Side-chain swaps in a minibinder against holo-[acyl-carrier-protein] synthase

The target is holo-[acyl-carrier-protein] synthase from Gammaproteobacteria.

Target sequence: MVLSIGTDIVDVKRIEKIIERRGERFGKRILSPDEMIEWHEKNSSPAFLAKRFAAKEAISKALGTGIGKHVSFQNIIIGNEANGAPKASLKHGADKEMRKFGASKLLLSISDEREYALAFAVLSK

Starting binder: MSMSEAEREASIRRIIRKARRVERANREYRQSGGDPEKERKLERAAASFLADVRELEADSGGRAPVPYPFH

Computed backbone of the complex, before any changes:
Amino acid sequence: MVLSIGTDIVDVKRIEKIIERRGERFGKRILSPDEMIEWHEKNSSPAFLAKRFAAKEAISKALGTGIGKHVSFQNIIIGNEANGAPKASLKHGADKEMRKFGASKLLLSISDEREYALAFAVLSK
Amino acid sequence: MSMSEAEREASIRRIIRKARRVERANREYRQSGGDPEKERKLERAAASFLADVRELEADSGGRAPVPYPFH
């Protein structure tokens, strides 16, 4: 049973420009320490960062809060399942908000598109 | 045949509009406490958004689309 859906769309070139201006500081705002390691292994790809940014934004929208006081980028960790599908782990504020929904599943889809990062998140029972 | 640059821009603008439609439908569904008609409206909006995303992915260099969790 679907409880909530969130979406987000991010222009990769916009992310690239922010990285050029702010460097690792911008990445550190979005990515957990483990995700930072992964980002650097992928040559600090703007597309990688854009996908994680869009995914976390979509999830926060599905939680009903957006990124802010209750849910931070650091509360949401993106990884992959064995089959390569994206998976999110929620911590602290994000985990609390998911429990308030009564959701047991969070489903995540991230596009493989070169110019835009598109993310889609579903909270379900 | 690949999309022209103009066709890609139109597709992106359409996807952005559809994303906003999903967000509105989701808010209405949540506020209704689970109204079945609003659930169906939300599901249709989500399917329409994802169909356009899949089309755009298929154009962007021939890479296989990333699997989506429920369609």

Every structure and every verdict on binding here comes from computation, with no experiment behind it.

Trial 1. Problem: With the starting binder as parent, what does S60D in helix 2 do? Solution: Predicted binding is weaker. Ser60 only grazes target Asp112, Glu113 and Arg114, whereas Asp60 forms a salt bridge with that arginine. However, the pose shifts and binder Ile15 leaves target Leu118, which may outweigh the new charge pair.

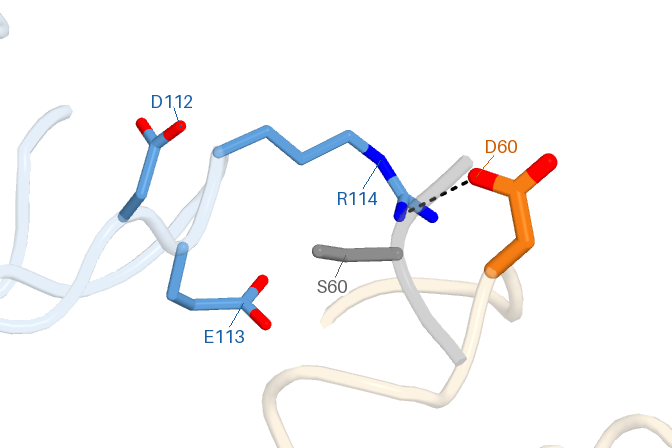
S60D beside target Asp112, Glu113 and Arg114, with the old side chain gray, the new one orange and target residues blue. Each close-up shows one of several predicted models, with close polar atoms joined by dashes; the text counts only contacts that most of the models share.

Trial 2. Problem: How do L50F in helix 2 and Y68F in the tail loop fare? Solution: The pair ranks worse. In the parent, Leu50 rests against target Phe120 and Tyr68 against target Ser109. The variant cannot be placed reliably, and either swap could be responsible.

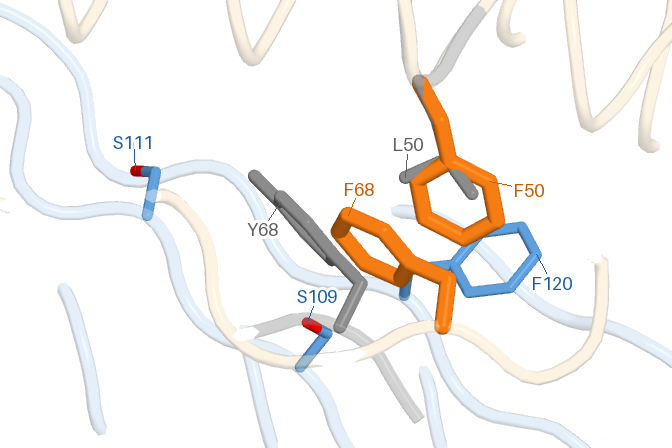
L50F and Y68F overlaid on the parent's pose, with target Ser109, Ser111 and Phe120.

Trial 3. Problem: What follows from L56F and S60G, both in helix 2? Solution: They come out behind in the prediction. Leu56 lies against target Glu113, which Ser60 brushes, but the variant's binding mode is uncertain. Glycine may loosen the helix, though its effect is not isolated.

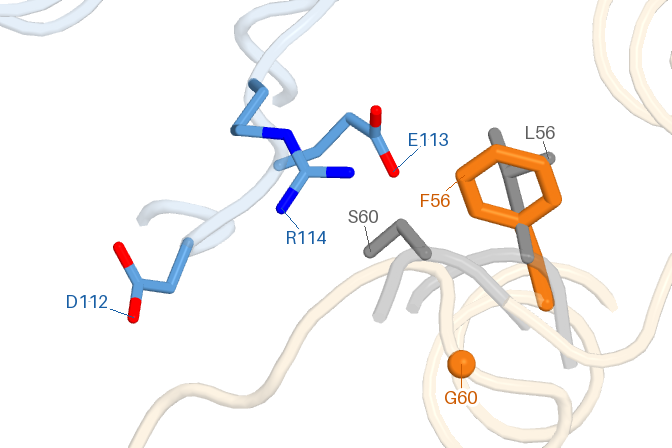
L56F and S60G near target Asp112, Glu113 and Arg114.

Trial 4. Problem: What about two tryptophans, F49W in helix 2 and V66W in the tail? Solution: Predicted binding is stronger, and this becomes the parent. Trp49 keeps the phenylalanine's contacts with target Thr7 and Phe120 and adds Leu118. Val66 hardly reaches the target, while Trp66 covers its Ser109, Ile110 and Ser111. Broader rings plausibly cover these strands better, although binder Val22 and Pro69 lose contacts and neither swap can be credited alone.

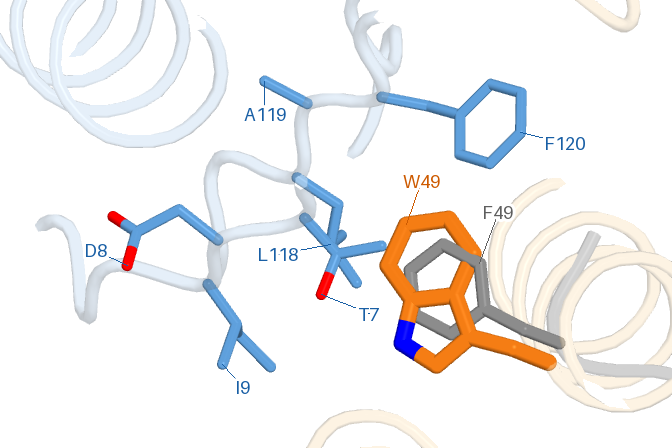
F49W with target Thr7, Leu118 and Phe120.

Trial 5. Problem: How does that helix 2 position respond to W49R? Solution: The swap is expected to reduce affinity sharply. The ring that meets target Thr7, Leu118 and Phe120 is gone, and no dependable pose emerges. This largely nonpolar patch probably offers a charge little compensation for leaving water.

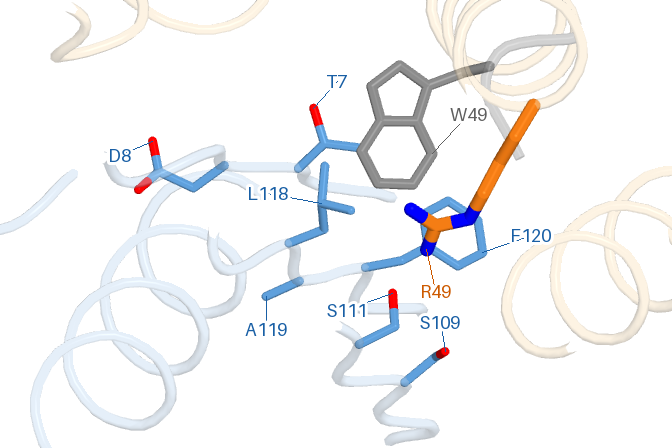
W49R among target Thr7, Asp8, Leu118 and Phe120.

Trial 6. Problem: What happens with N26A in helix 1 and W66V in the tail? Solution: The design ranks far worse, with no clear placement. Asn26 hydrogen-bonds to target Ser4 and the backbone of Ile5, which alanine's side chain cannot do. Valine also gives up the ring lying across target Ser109 to Ser111, so either loss could matter.

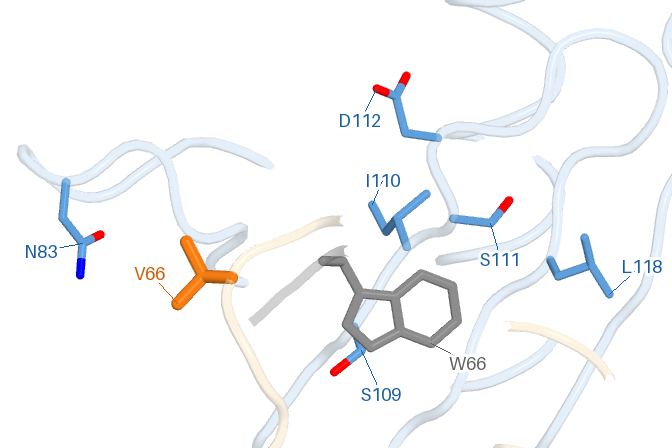
W66V overlaid on the parent's pose, with target Ser109, Ile110 and Ser111.

Trial 7. Problem: Where does S60D in helix 2 lead when joined by F70Y in the tail? Solution: Predicted binding is much weaker. In this parent Ser60 touches target Glu113, and Phe70 meets target Ile5 and Phe120. The new contacts are unresolved, but an acid beside glutamate and a hydroxyl among nonpolar groups are both possible liabilities.

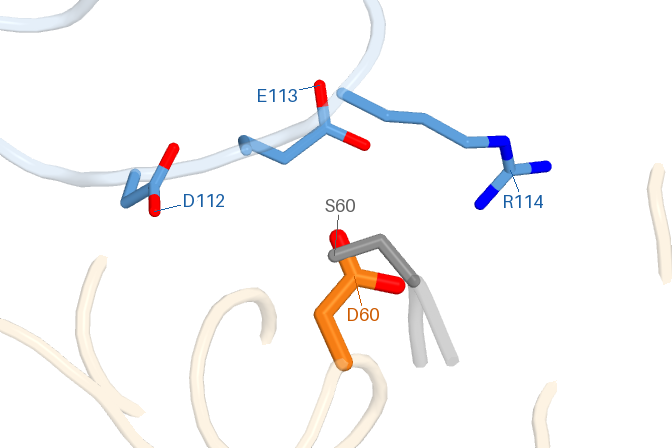
S60D next to target Asp112, Glu113 and Arg114.

Trial 8. Problem: Does R30F in helix 1 help or hurt? Solution: It is predicted to diminish binding greatly. Arg30 leans on target Phe101, and although two aromatic rings might seem a natural match, the variant finds no convincing pose. Arginine's flexibility, or its charge near the ring, may be what suits this site.

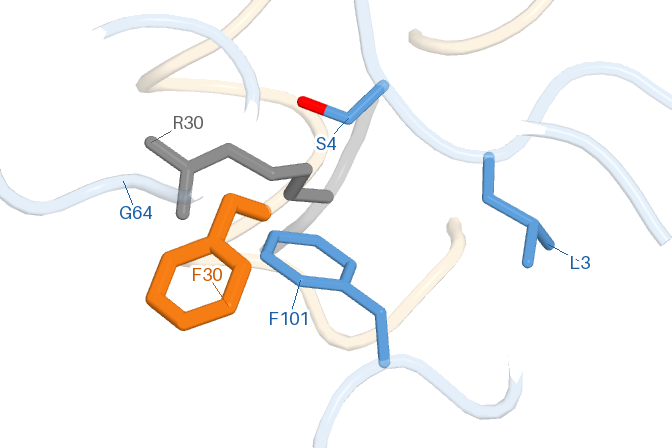
R30F with target Leu3, Ser4 and Phe101.

Trial 9. Problem: What if N26L in helix 1 accompanies W66V in the tail? Solution: The pair falls far behind in the prediction, its position on the target unsettled. Leucine is about asparagine's size but cannot reproduce its hydrogen bonds to target Ser4 and Ile5. Because Trp66 is also removed, as in trial 6, the value of Asn26 alone remains open.

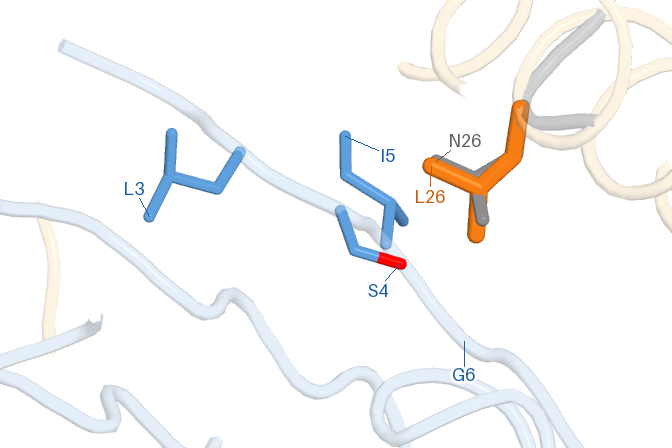
N26L overlaid on the parent's pose, with target Ser4 and Ile5.

Trial 10. Problem: What is the effect of R63N in the tail? Solution: It is expected to enhance affinity and is carried forward. Both side chains only skim target Asp112, so direct contact does not explain the gain. Binder Glu57 now meets target Asp112 and binder Ala64 meets target Ser111, suggesting a local resettling, though Trp49 loses target Leu118.

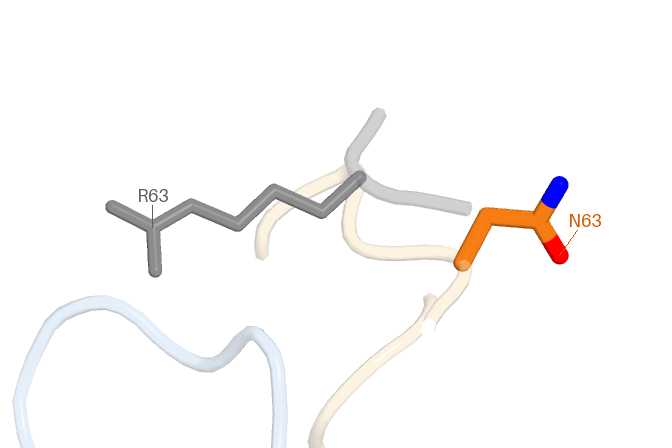
R63N with the parent overlaid on the new pose and no target residue near enough to draw.

Trial 11. Problem: How do S60K in helix 2 and W66L in the tail compare with the new parent? Solution: They rank worse. Ser60 now hydrogen-bonds to target Glu113 and Arg114, whereas Lys60 brings a like charge near that arginine. Leu66 holds none of the tryptophan's contacts with target Ser109, Ile110, Ser111 and Phe120. Both repulsion and lost packing may contribute.

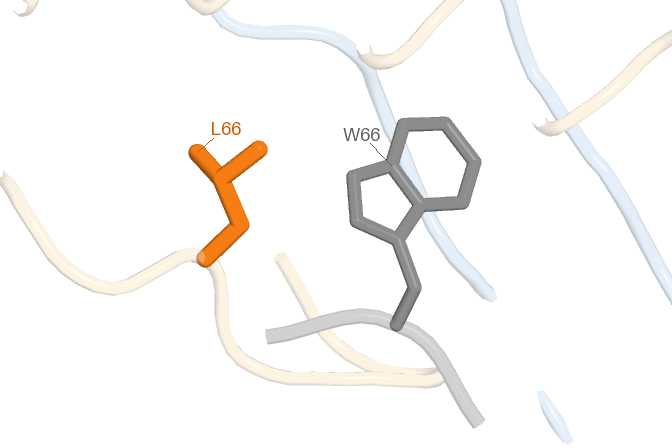
W66L with the parent overlaid on the new pose and no target residue in drawing range.

Trial 12. Problem: What comes of L42F in helix 2 with A64Q in the tail? Solution: Predicted binding is far weaker. Leu42 sits against target Ile5, and Ala64 against target Ser111 and Asp112. Larger side chains may crowd these spots, but the modelled complex is too uncertain to tell.

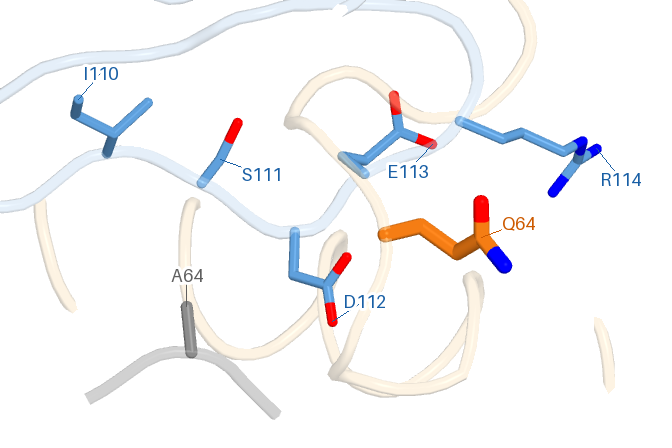
A64Q overlaid on the parent's pose, with target Ser111 and Asp112.

Trial 13. Problem: How does R8K in helix 1 perform? Solution: It ranks far worse despite keeping the charge. Arg8 forms salt bridges with target Glu113 and Glu115, while the lysine variant has no trustworthy pose. Arginine's broad, forked tip probably spans two acids better than a single amine can.

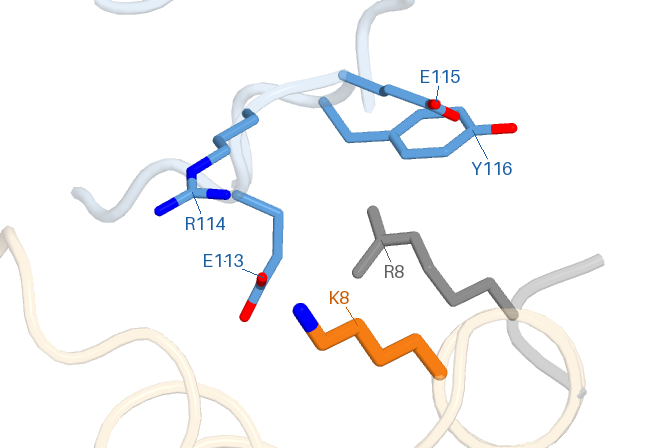
R8K near target Glu113, Arg114 and Glu115.

Trial 14. Problem: What does Y68V do in the tail? Solution: It comes out behind in the prediction. Neither this parent's Tyr68 nor the valine makes lasting contact with the target, and binder Trp49 even regains target Leu118. The contacts do not explain this result.

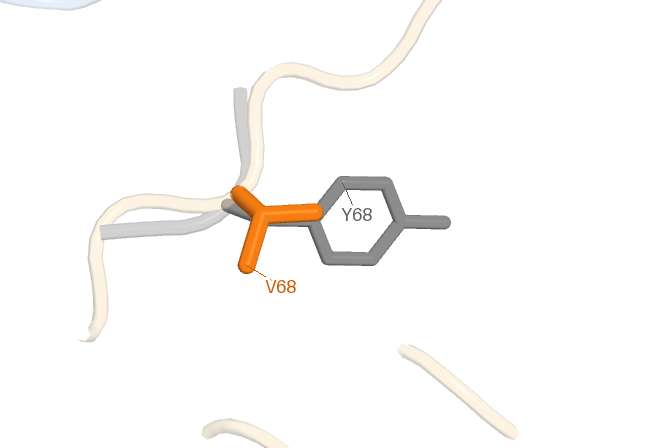
Y68V, with no target residue close enough to show.

Trial 15. Problem: What happens when I16R puts a charge on helix 1? Solution: The swap is predicted to boost binding and joins the parent. Ile16 by now scarcely reaches target Ile9, whereas Arg16 lies against it. No salt bridge appears, so the benefit may come from arginine's longer reach.

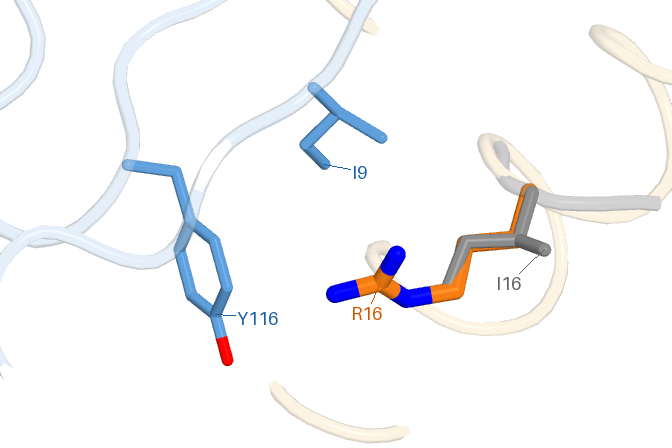
I16R with target Ile9 and Tyr116.

Trial 16. Problem: How do V53T in helix 2 and A64V in the tail fare? Solution: Predicted binding is about the same, so the parent stays. Thr53 touches target Leu118 as the similarly shaped valine does, and Val64 adds target Asp112 to alanine's contact with Ser111. Packing gained by binder Trp66 and Pro69 may offset that lost by Ala46.

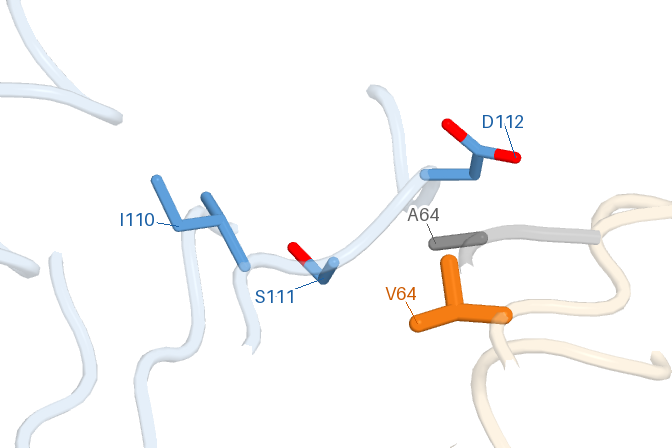
A64V beside target Ile110, Ser111 and Asp112.

Trial 17. Problem: What results from R8S in helix 1 and N63H in the tail? Solution: They are expected to reduce affinity. Ser8 loses the salt bridges to target Glu113 and Glu115, while His63, like asparagine, only brushes target Asp112. The missing bridges are the likelier cause, in line with trial 13.

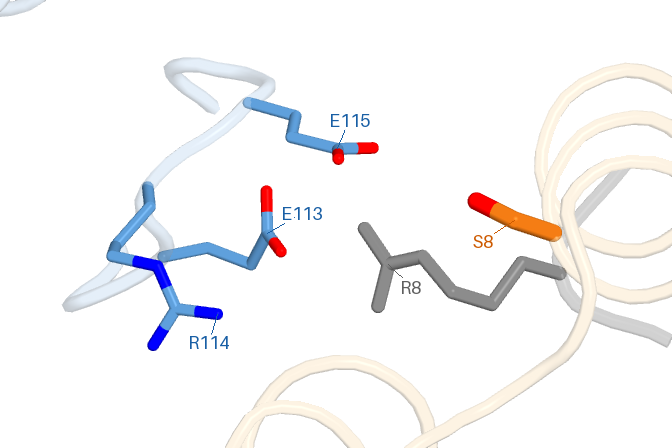
R8S near target Glu113, Arg114 and Glu115.

Trial 18. Problem: What about Y29I in helix 1 with L42K in helix 2? Solution: The design ranks far worse and cannot be positioned with confidence. Tyr29 contacts target Leu3 and hydrogen-bonds to the backbone of Val2, while Leu42 meets target Ile5. Losing the tyrosine or placing a charge by that isoleucine could each be costly.

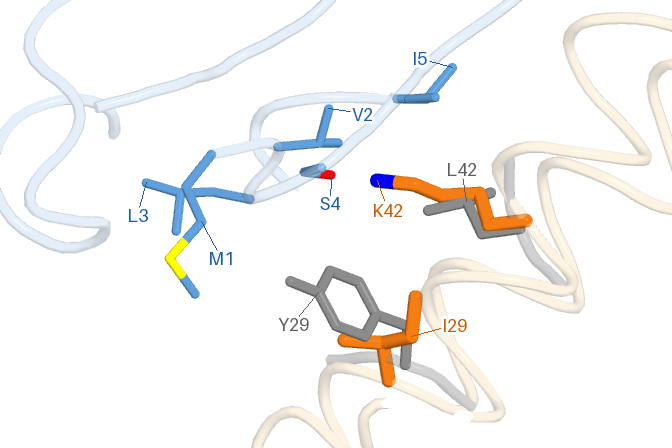
Y29I and L42K overlaid on the parent's pose, with target Val2, Leu3 and Ile5.

Trial 19. Problem: Where do I12V in helix 1 and L56F in helix 2 lead? Solution: They come out ahead in the prediction and are kept. Val12 retains target Tyr116 but releases Ile9. Phe56 keeps leucine's contact with target Glu113 and adds Tyr116 and Leu118. The smaller valine may make room for the ring, although L56F is never tried alone, here or in trial 3.

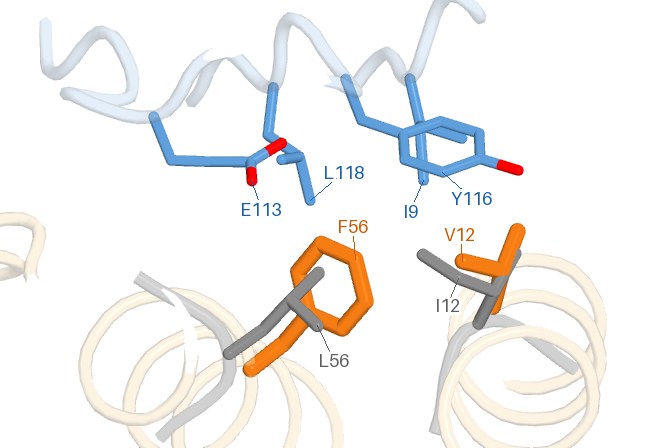
I12V and L56F with target Ile9, Glu113, Tyr116 and Leu118.

The best design comes from trial 19 and carries I12V, I16R, F49W, L56F, R63N and V66W. It ranks far better than the start, with a confidently predicted interface.

Final binder: MSMSEAEREASVRRIRRKARRVERANREYRQSGGDPEKERKLERAAASWLADVREFEADSGGNAPWPYPFH

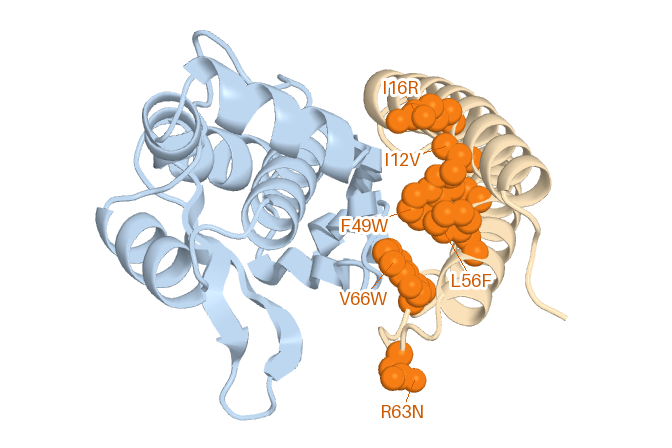
The final complex, with the target pale blue, the binder pale orange and side chains that differ from the start as orange spheres.

The predictions favor broad nonpolar cover over the target's strands. Binder Trp49, Leu50 and Trp66 gather around target Phe120, while binder Ile15, Val53 and Phe56 meet target Leu118. Large aromatics appear to suit positions 49, 56 and 66, though each arrives with a second swap.

At the target's Asp112 to Glu115 loop, they favor arginine at binder position 8 to bridge two glutamates, a small hydrogen-bonding serine at 60, and asparagine over arginine at 63. Along the target's first strand residues, the best design keeps hydrogen bonds from Asn26 and Tyr29, nonpolar packing from Leu42, and long arginines at 16 and 30.

The clearest swaps to avoid are those predicted to weaken binding on their own: R8K, R30F, W49R, S60D and Y68V. Every pair that shrinks Trp66 also ranks worse. Keeping a charge or adding a salt bridge does not ensure stronger predicted binding, so each swap is best judged together with what happens to the rest of the interface.